User: The target is a bacterial protein of the DUF1631 family, possibly just one domain of it. What is the site like?

Reply: It is mostly helical, with nonpolar patches among charged side chains. Every structure and binding effect discussed here is a computed prediction, not a measurement.

User: The target sequence is: REEEAHAVALELTRREELSHRVSTGIRALARAEHLPADIVEFAAGPWADVAARAQDDQPGEDDPGGYLAAVTELFWLARPELAARSPERLEPAAVHVLRILREGLDRIGHDPGMTAAVLDRVAELH

The starting design, an 83-residue minibinder, is: SEIDPRIMLILLIAWLRMLLEFVKDDDDDDDEEEDEAVKKRMKAIKKLFKEVLDKSTKDDYKEKLKEILKVIDKAEEKMEEKQ

A model of the two together, with the target as the first chain:
């Protein structure tokens, strides 16, 4: 029982370390993009947990669920000067991102009210 | 705050795909201010790529990062020719 509890604690620590590595990469990308702080905190916080969980569950895939690629799409949507220039090009990406965000947040059991708030914020960026 | 090359590679490949799609479709109406903003962001991303490449110890990731840098350099050259 103590060995099982110790193994679970080691697994949680490993997942937290993976999530931190994901968060660090997302923050490095966001720094280069000069994005709104609330978008960066979502992507590097709860969304990093989503991506880390998926990678831990499916270690043979580079980007299970497309959750890391969704960060990139979210960051492109969050740049208003580019969004104004090519709205028809960005609308399919916005629909795709919103679906992926809901899917990933549901996967980790994120609060439905907070999920809706995040999706509303993303919709406001357009 | 150590950058994981595998995570960064996945993020940067996805970022590059969005850039290339944006650049491919934007061949008619160029605004010099928007072009300058895009060029500045490409330089920042390219610097991030080089940092990841320099810190990577795994040969497979290094080769992929070098190929990505070539694509970024070509996209950068294309944008400079518009100026």
């Amino acid at each position: 029982r103590e060995e099982e509890a110790h193994a679970v604690a080691l697994e949680l620590t490993r997942r937290e370390e993976l999530s931190h590595r994901v968060s660090t990469g997302i923050r490095a990308l966001a720094r280069a993009e000069h994005l709104p702080a609330d978008i960066v905190e979502f992507a590097a916080g709860p969304w990093a947990d989503v991506a880390a969980r998926a990678q831990d569950d499916q270690p043979g895939e580079d980007d299970p669920g497309g959750y890391l690629a969704a960060v990139t799409e979210l960051f492109w949507l969050a740049r208003p000067e580019l969004a104004a220039r090519s709205p028809e090009r960005l609308e399919p990406a916005a629909v795709h991102v919103l679906r992926i965000l809901r899917e990933g947040l549901d996967r980790i059991g994120h609060d439905p009210g907070m999920t809706a708030a995040v999706l509303d914020r993303v919709a406001e960026l357009h | 705050s150590e950058i994981d090359p595998r995570i960064m590679l996945i993020l940067l490949i996805a970022w590059l795909r969005m850039l290339l799609e944006f650049v491919k479709d934007d061949d008619d109406d160029d605004d010099e201010e928007e072009d300058e903003a895009v060029k500045k962001r490409m330089k920042a991303i390219k610097k991030l790529f080089k940092e990841v490449l320099d810190k990577s110890t795994k040969d497979d990731y290094k080769e992929k990062l070098k190929e990505i840098l070539k694509v970024i350099d070509k996209a950068e050259e294309k944008m400079e020719e518009k100026q």

Each round alters the best design so far and is compared with it. Classify the effect of the binder changes Leu11Asn and Phe22Ser on binding as increased, decreased or unchanged.

Reply: Greatly decreased, by prediction, so both are dropped. In the binder's first helix, Leu11 rests against target Gly25, Ile26, Leu68 and Val71, and Phe22 against target Trp76 and Arg89. With small polar replacements, no reliable bound structure emerges, plausibly because too much nonpolar contact is lost.

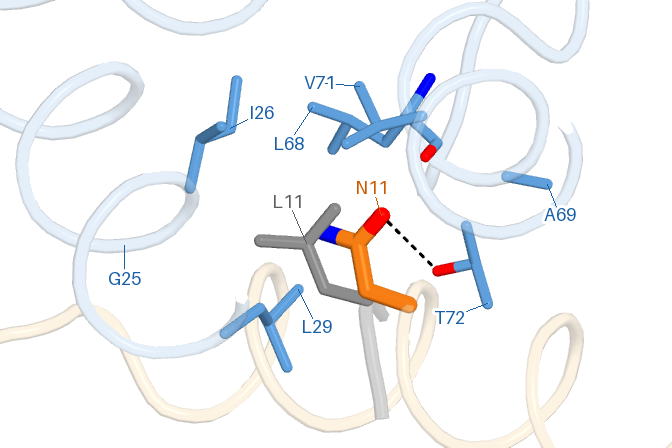
Leu11Asn near target Gly25, Ile26, Leu68 and Val71, with the old side chain gray, the new one orange and target residues blue. Each close-up shows one of several predicted models, with close polar atoms joined by dashes; the description keeps to bonds found in a majority of the models.

User: Do you think Phe22Met and Glu34Phe push affinity up or down?

Reply: Up, in the prediction, and both are kept. Met22 holds the old contacts, adds target Leu90 and forms a backbone hydrogen bond with Arg89. In the second helix, Phe34 touches target Arg85 as glutamate did, but also reaches Leu82. The wider nonpolar contact may help, though neither change can be credited alone.

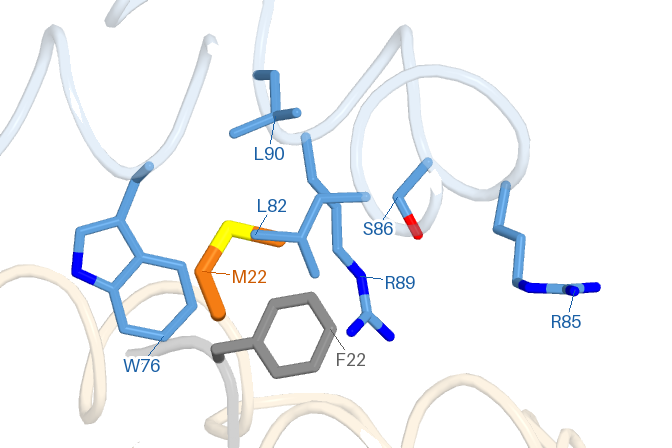
Phe22Met among target Trp76, Leu82, Arg89 and Leu90.

User: How do Glu33Asp and Ile45Met look for binding?

Reply: Unremarkable, with predicted binding about the same, so neither is kept. Binder position 33 has no lasting target contact either way. Met45 settles against target Leu29, Ala32 and Glu33, which isoleucine only grazed, but the first helix loses contacts, perhaps cancelling any gain.

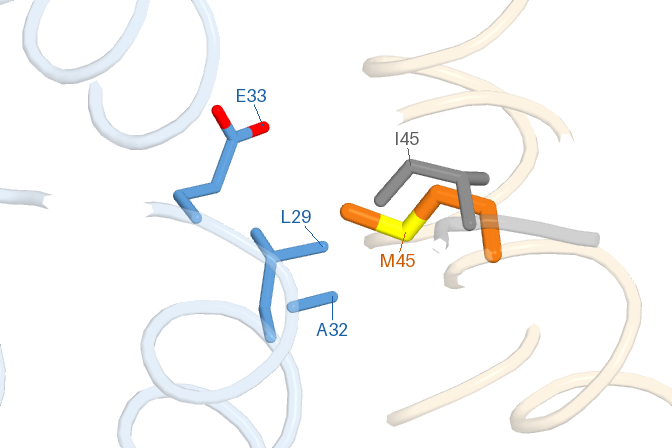
Ile45Met beside target Leu29, Ala32 and Glu33.

User: Should Asp4Val and Met8His be avoided?

Reply: As a pair, yes: predicted binding drops sharply. Asp4, in the binder's opening loop, forms a salt bridge with target Arg21, which uncharged valine cannot do. His8 stays against target Gly25, as methionine did, and adds hydrogen bonds to the target backbone, which apparently do not compensate.

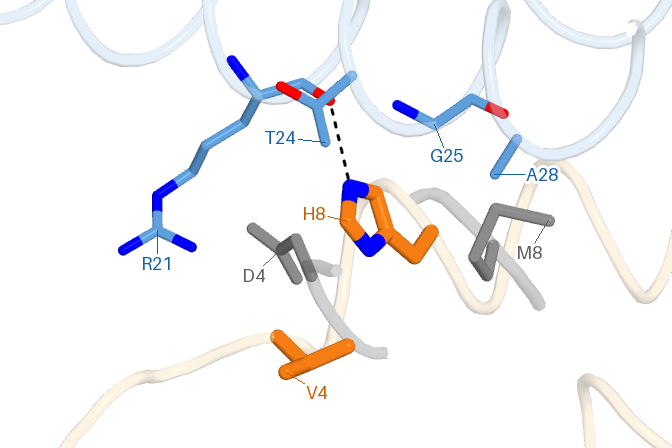
Met8His and Asp4Val near target Arg21 and Gly25.

User: How would you classify Arg6Lys with Leu11Ala?

Reply: Predicted binding is greatly decreased, and the pair is discarded. Lys6 lacks arginine's hydrogen bond to target Gln55. Ala11 loses all of leucine's partners and only brushes target Leu29 and Thr72, so a methyl group seems too small for this hollow.

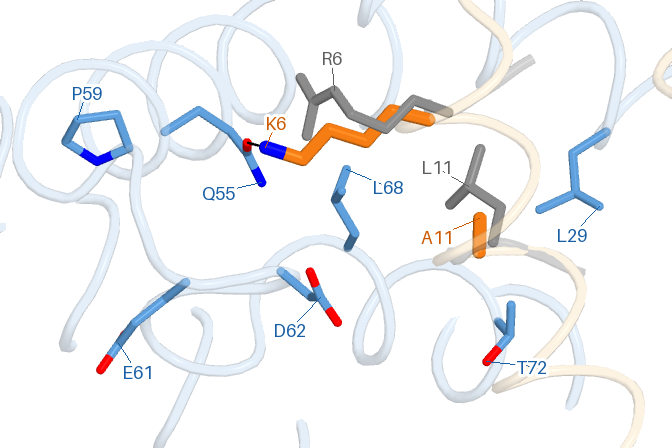
Leu11Ala and Arg6Lys near target Leu29, Gln55, Leu68 and Thr72.

User: Does Arg6Lys with Phe34Tyr move affinity up or down?

Reply: Neither direction, the prediction suggests, so the design stays as it is. Here Lys6 keeps the hydrogen bond to target Gln55, and Tyr34 lies against target Leu82 and Arg85 just as phenylalanine did. Since lysine is tolerated here, Leu11Ala is the likelier cause of the previous round's drop.

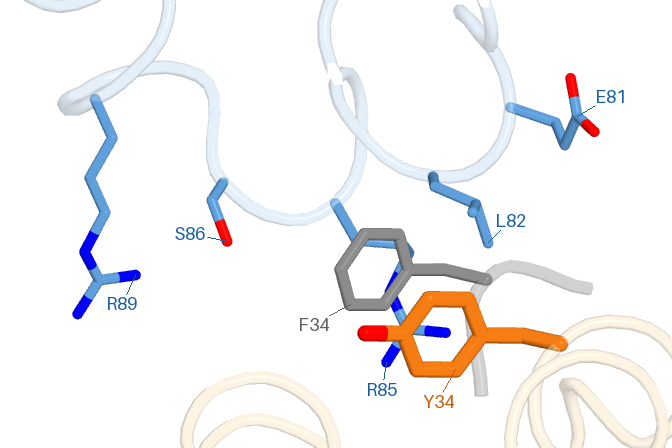
Phe34Tyr beside target Leu82 and Arg85.

User: How do Met8Ser and Ala14Gly look?

Reply: Poor; modelled binding deteriorates, and neither is kept. Ser8 loses methionine's contact with target Gly25. Alanine's methyl group met target Ala69 and Thr72, whereas Gly14 hardly reaches Thr72. Both changes remove contact surface, and glycine may also loosen the helix.

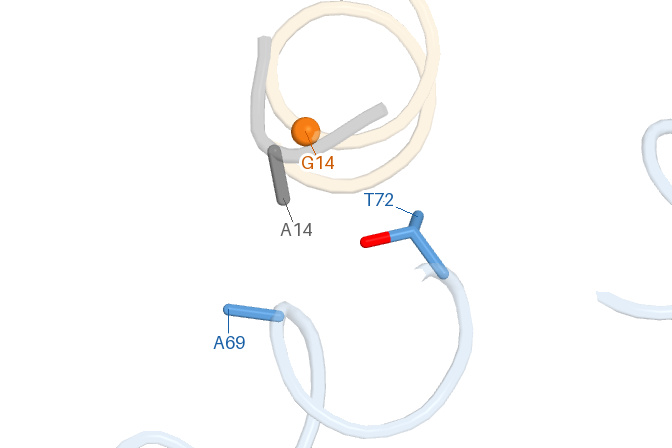
Ala14Gly facing target Ala69 and Thr72.

User: Should Glu21Leu and Arg41Ser be avoided?

Reply: No, they boost predicted binding and are carried forward. Binder Arg41 made a salt bridge with target Glu33 but sat near the like-charged target Arg79. Ser41 hydrogen-bonds to Glu33 without that repulsion, and binder Trp15 gains contacts with target Leu29, Phe75 and Leu82, perhaps using the freed room. Leu21 only skims target Arg89, where glutamate had no steady contact.

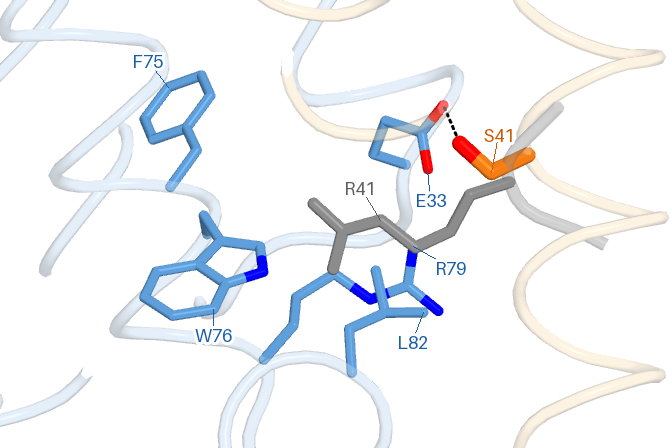
Arg41Ser near target Glu33, Trp76, Arg79 and Leu82.

User: Is binding increased, decreased or unchanged by Met8Asp and Ala14Thr?

Reply: Decreased, as computed, so both are set aside. Met8 now covers target Gly25, Ala28 and Leu29, a nonpolar patch that probably suits a short acid badly, and Asp8 only grazes Gly25. The binder's Asp4 also loses its salt bridge. Thr14 keeps alanine's contacts with target Ala69 and Thr72.

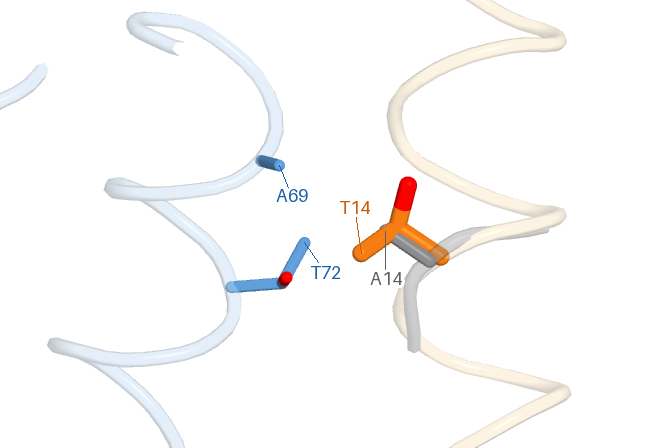
Ala14Thr against target Ala69 and Thr72.

User: What is your opinion of Glu2Ile with Met22Asp: up or down?

Reply: Down, by prediction, and neither stays. Binder position 2 scarcely meets target Thr24 either way. Met22 now rests against target Trp76 and Leu82, while Asp22 leaves them and only brushes Arg89. Binder Asp26 and Asp31 also lose their salt bridges to target Arg85.

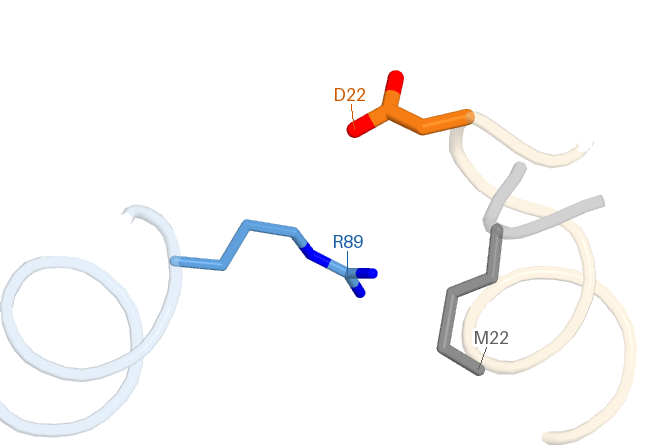
Met22Asp near target Arg89, with the old binder laid onto the new pose.

User: And how does Met22Asp look with Lys64Arg?

Reply: Predicted binding is essentially unchanged, so the pair is not adopted. This time Asp22 hydrogen-bonds to target Trp76 and Ser86 and forms a salt bridge with Arg89, perhaps offsetting salt bridges lost nearby. Position 64, in the binder's third helix, stays off the interface. Aspartate is therefore not always costly at 22, and the partner changes' contacts do not explain why the two rounds differ.

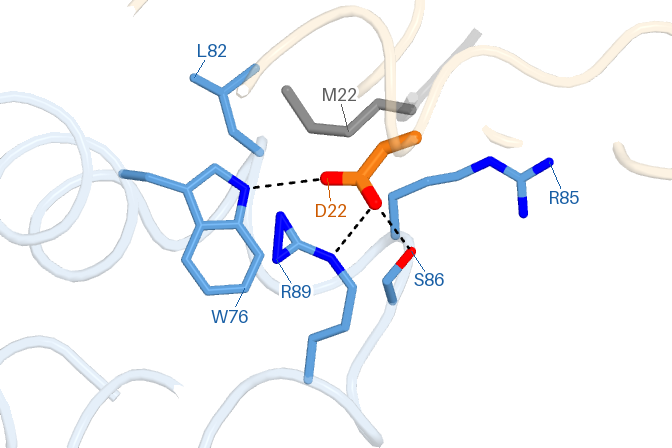
Met22Asp among target Trp76, Arg85, Ser86 and Arg89.

User: Should Ile3Leu and Asp26Ala be avoided?

Reply: No, computed binding improves, and both are kept. Leu3 lightly touches target Thr24 and Ala28, where isoleucine had no stable contact. Ala26 gives up a salt bridge with target Arg85, but binder Asp29 forms one instead, and binder Asp25 gains hydrogen bonds with target Arg85 and Ser86. Thinning this acidic stretch may let the remaining acids sit better.

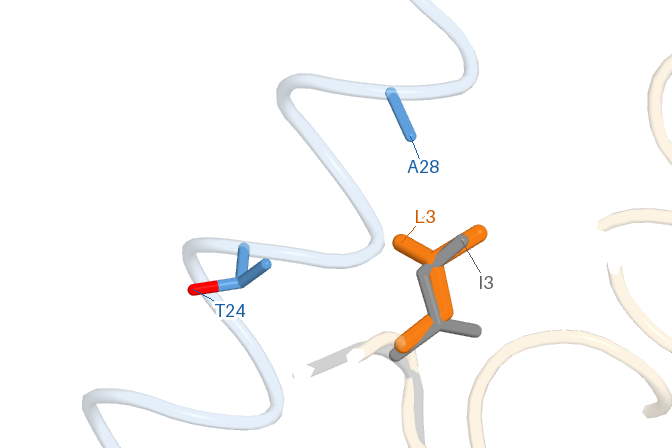
Ile3Leu near target Thr24 and Ala28.

User: Classify the effect of Trp15Ala and Met18Asn.

Reply: Binding is predicted to decrease, so both are dropped. Trp15 spans target Leu29, Thr72, Phe75, Trp76 and Leu82 and hydrogen-bonds to Glu33, whereas Ala15 reaches only Thr72. Asn18 largely loses methionine's contact with target Trp76. The pair probably leaves this broad nonpolar surface poorly covered.

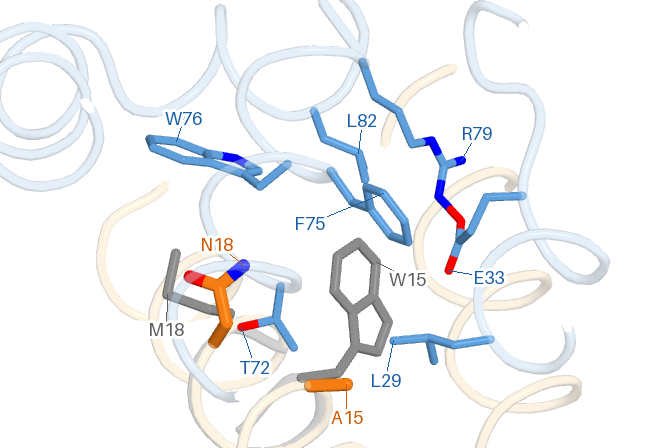
Trp15Ala and Met18Asn near target Leu29, Glu33, Thr72 and Trp76.

User: Do Ile45Leu and Lys64Arg push affinity up or down?

Reply: Neither, it seems from the prediction, and they are not kept. Ile45 only skims target Leu29 and Glu33, Leu45 skims just Glu33, and binder position 64 again has no steady contact. Such similar side chains at peripheral positions would be expected to matter little.

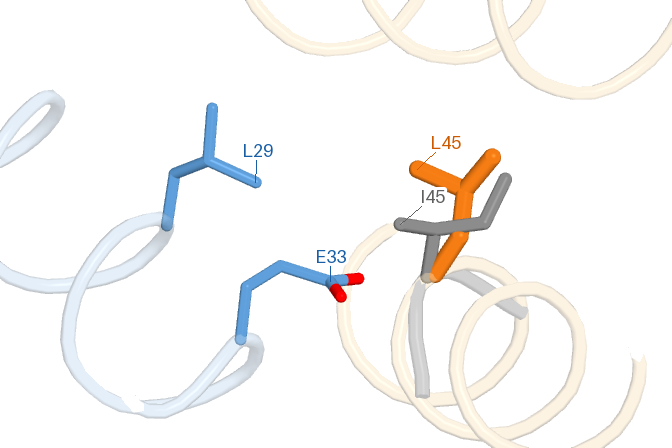
Ile45Leu near target Leu29 and Glu33.

User: How do Met8Arg and Ser41Arg look for binding?

Reply: Poor, with weaker predicted binding, so both are discarded. Arg8 loses methionine's contacts with target Gly25 and Ala28. Arg41 regains the salt bridge to target Glu33 but again sits near Arg79, and binder Trp15 loses its Glu33 hydrogen bond and Phe75 contact. That fits the idea that arginine crowds the tryptophan, though either change could be responsible.

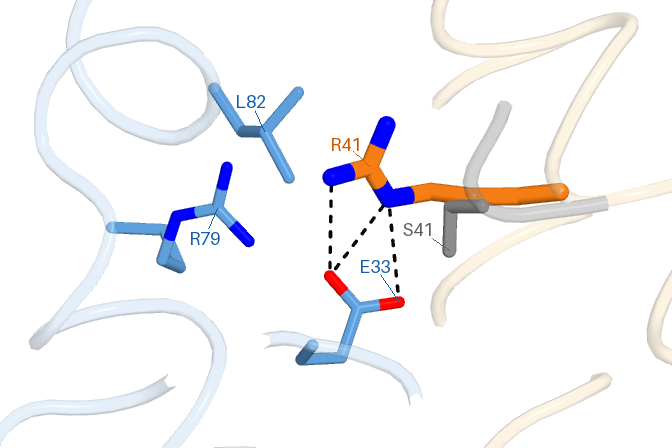
Ser41Arg near target Glu33, Arg79 and Leu82.

User: Should Ile10Met and Trp15Arg be avoided?

Reply: Together, yes, since modelled binding drops. Met10 keeps isoleucine's contacts with target Asp62 and Leu68 but loses Asp63. Arg15 forms a salt bridge with target Glu33, yet gives up Phe75, Trp76 and Leu82 and approaches the positive Arg79. A charge pair seems a poor substitute for the large ring.

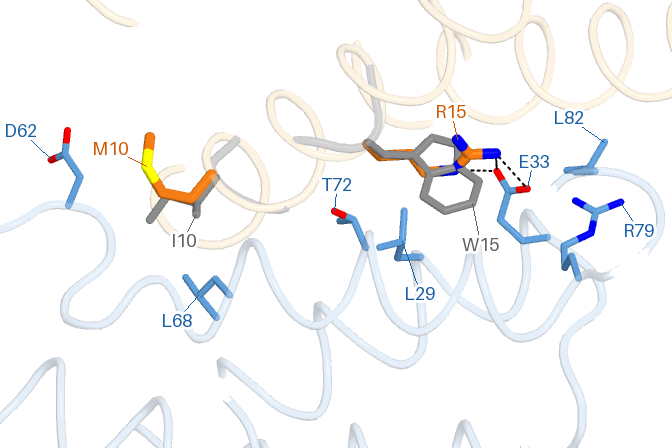
Trp15Arg and Ile10Met near target Glu33, Asp62, Leu68 and Arg79.

User: How would you classify Met22Phe with Phe34Glu?

Reply: Predicted binding is decreased, and these returns to the starting residues are not kept. Phe22 retains target Trp76 and Leu82 and adds Arg85, but Glu34 loses Leu82 and touches only Arg85. Binder Asp25 also loses its hydrogen bonds with target Arg85 and Ser86. The result agrees with the second round, again without separating the two positions.

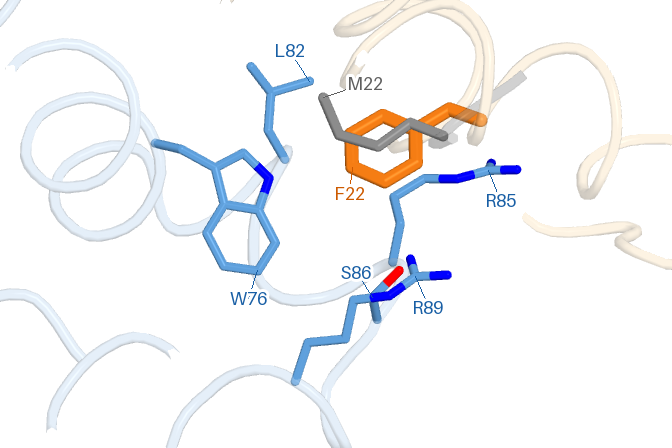
Met22Phe among target Trp76, Leu82 and Arg85.

User: Which design is best overall, and what does this target want from a binder?

Reply: The best carries Ile3Leu, Glu21Leu, Phe22Met, Asp26Ala, Glu34Phe and Arg41Ser. It is predicted to bind far better than the start, with a confidently modelled interface.

Its sequence is: SELDPRIMLILLIAWLRMLLLMVKDADDDDDEEFDEAVKKSMKAIKKLFKEVLDKSTKDDYKEKLKEILKVIDKAEEKMEEKQ

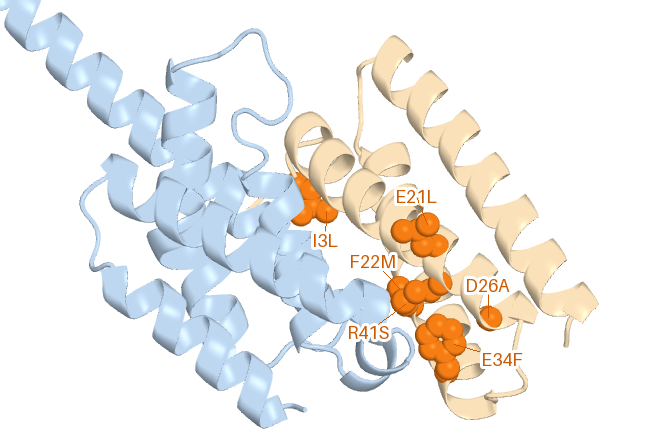
The whole final complex, with the target pale blue, the binder pale orange and side chains that differ from the start as orange spheres.

Although the changes all came in pairs, the predictions favor a consistent nonpolar face on the binder's first helix. Leu11 fills the hollow by target Ile26, Leu68 and Val71, while Trp15 covers the surface around target Phe75 and Trp76 and hydrogen-bonds to Glu33. Binder Met8, Ile10, Ala14, Met18 and Met22 extend that face. On the second helix, they favor an aromatic ring at 34 against target Leu82 and a small polar residue at 41.

At the edges, the favored design pairs binder Asp4, Asp25 and Asp29 with target Arg21, Arg89 and Arg85 respectively, and a long basic side chain at 6 reaches target Gln55. The predictions argue against shrinking binder positions 11 or 15, placing polar or charged residues at 8, and bringing arginine close to target Arg79.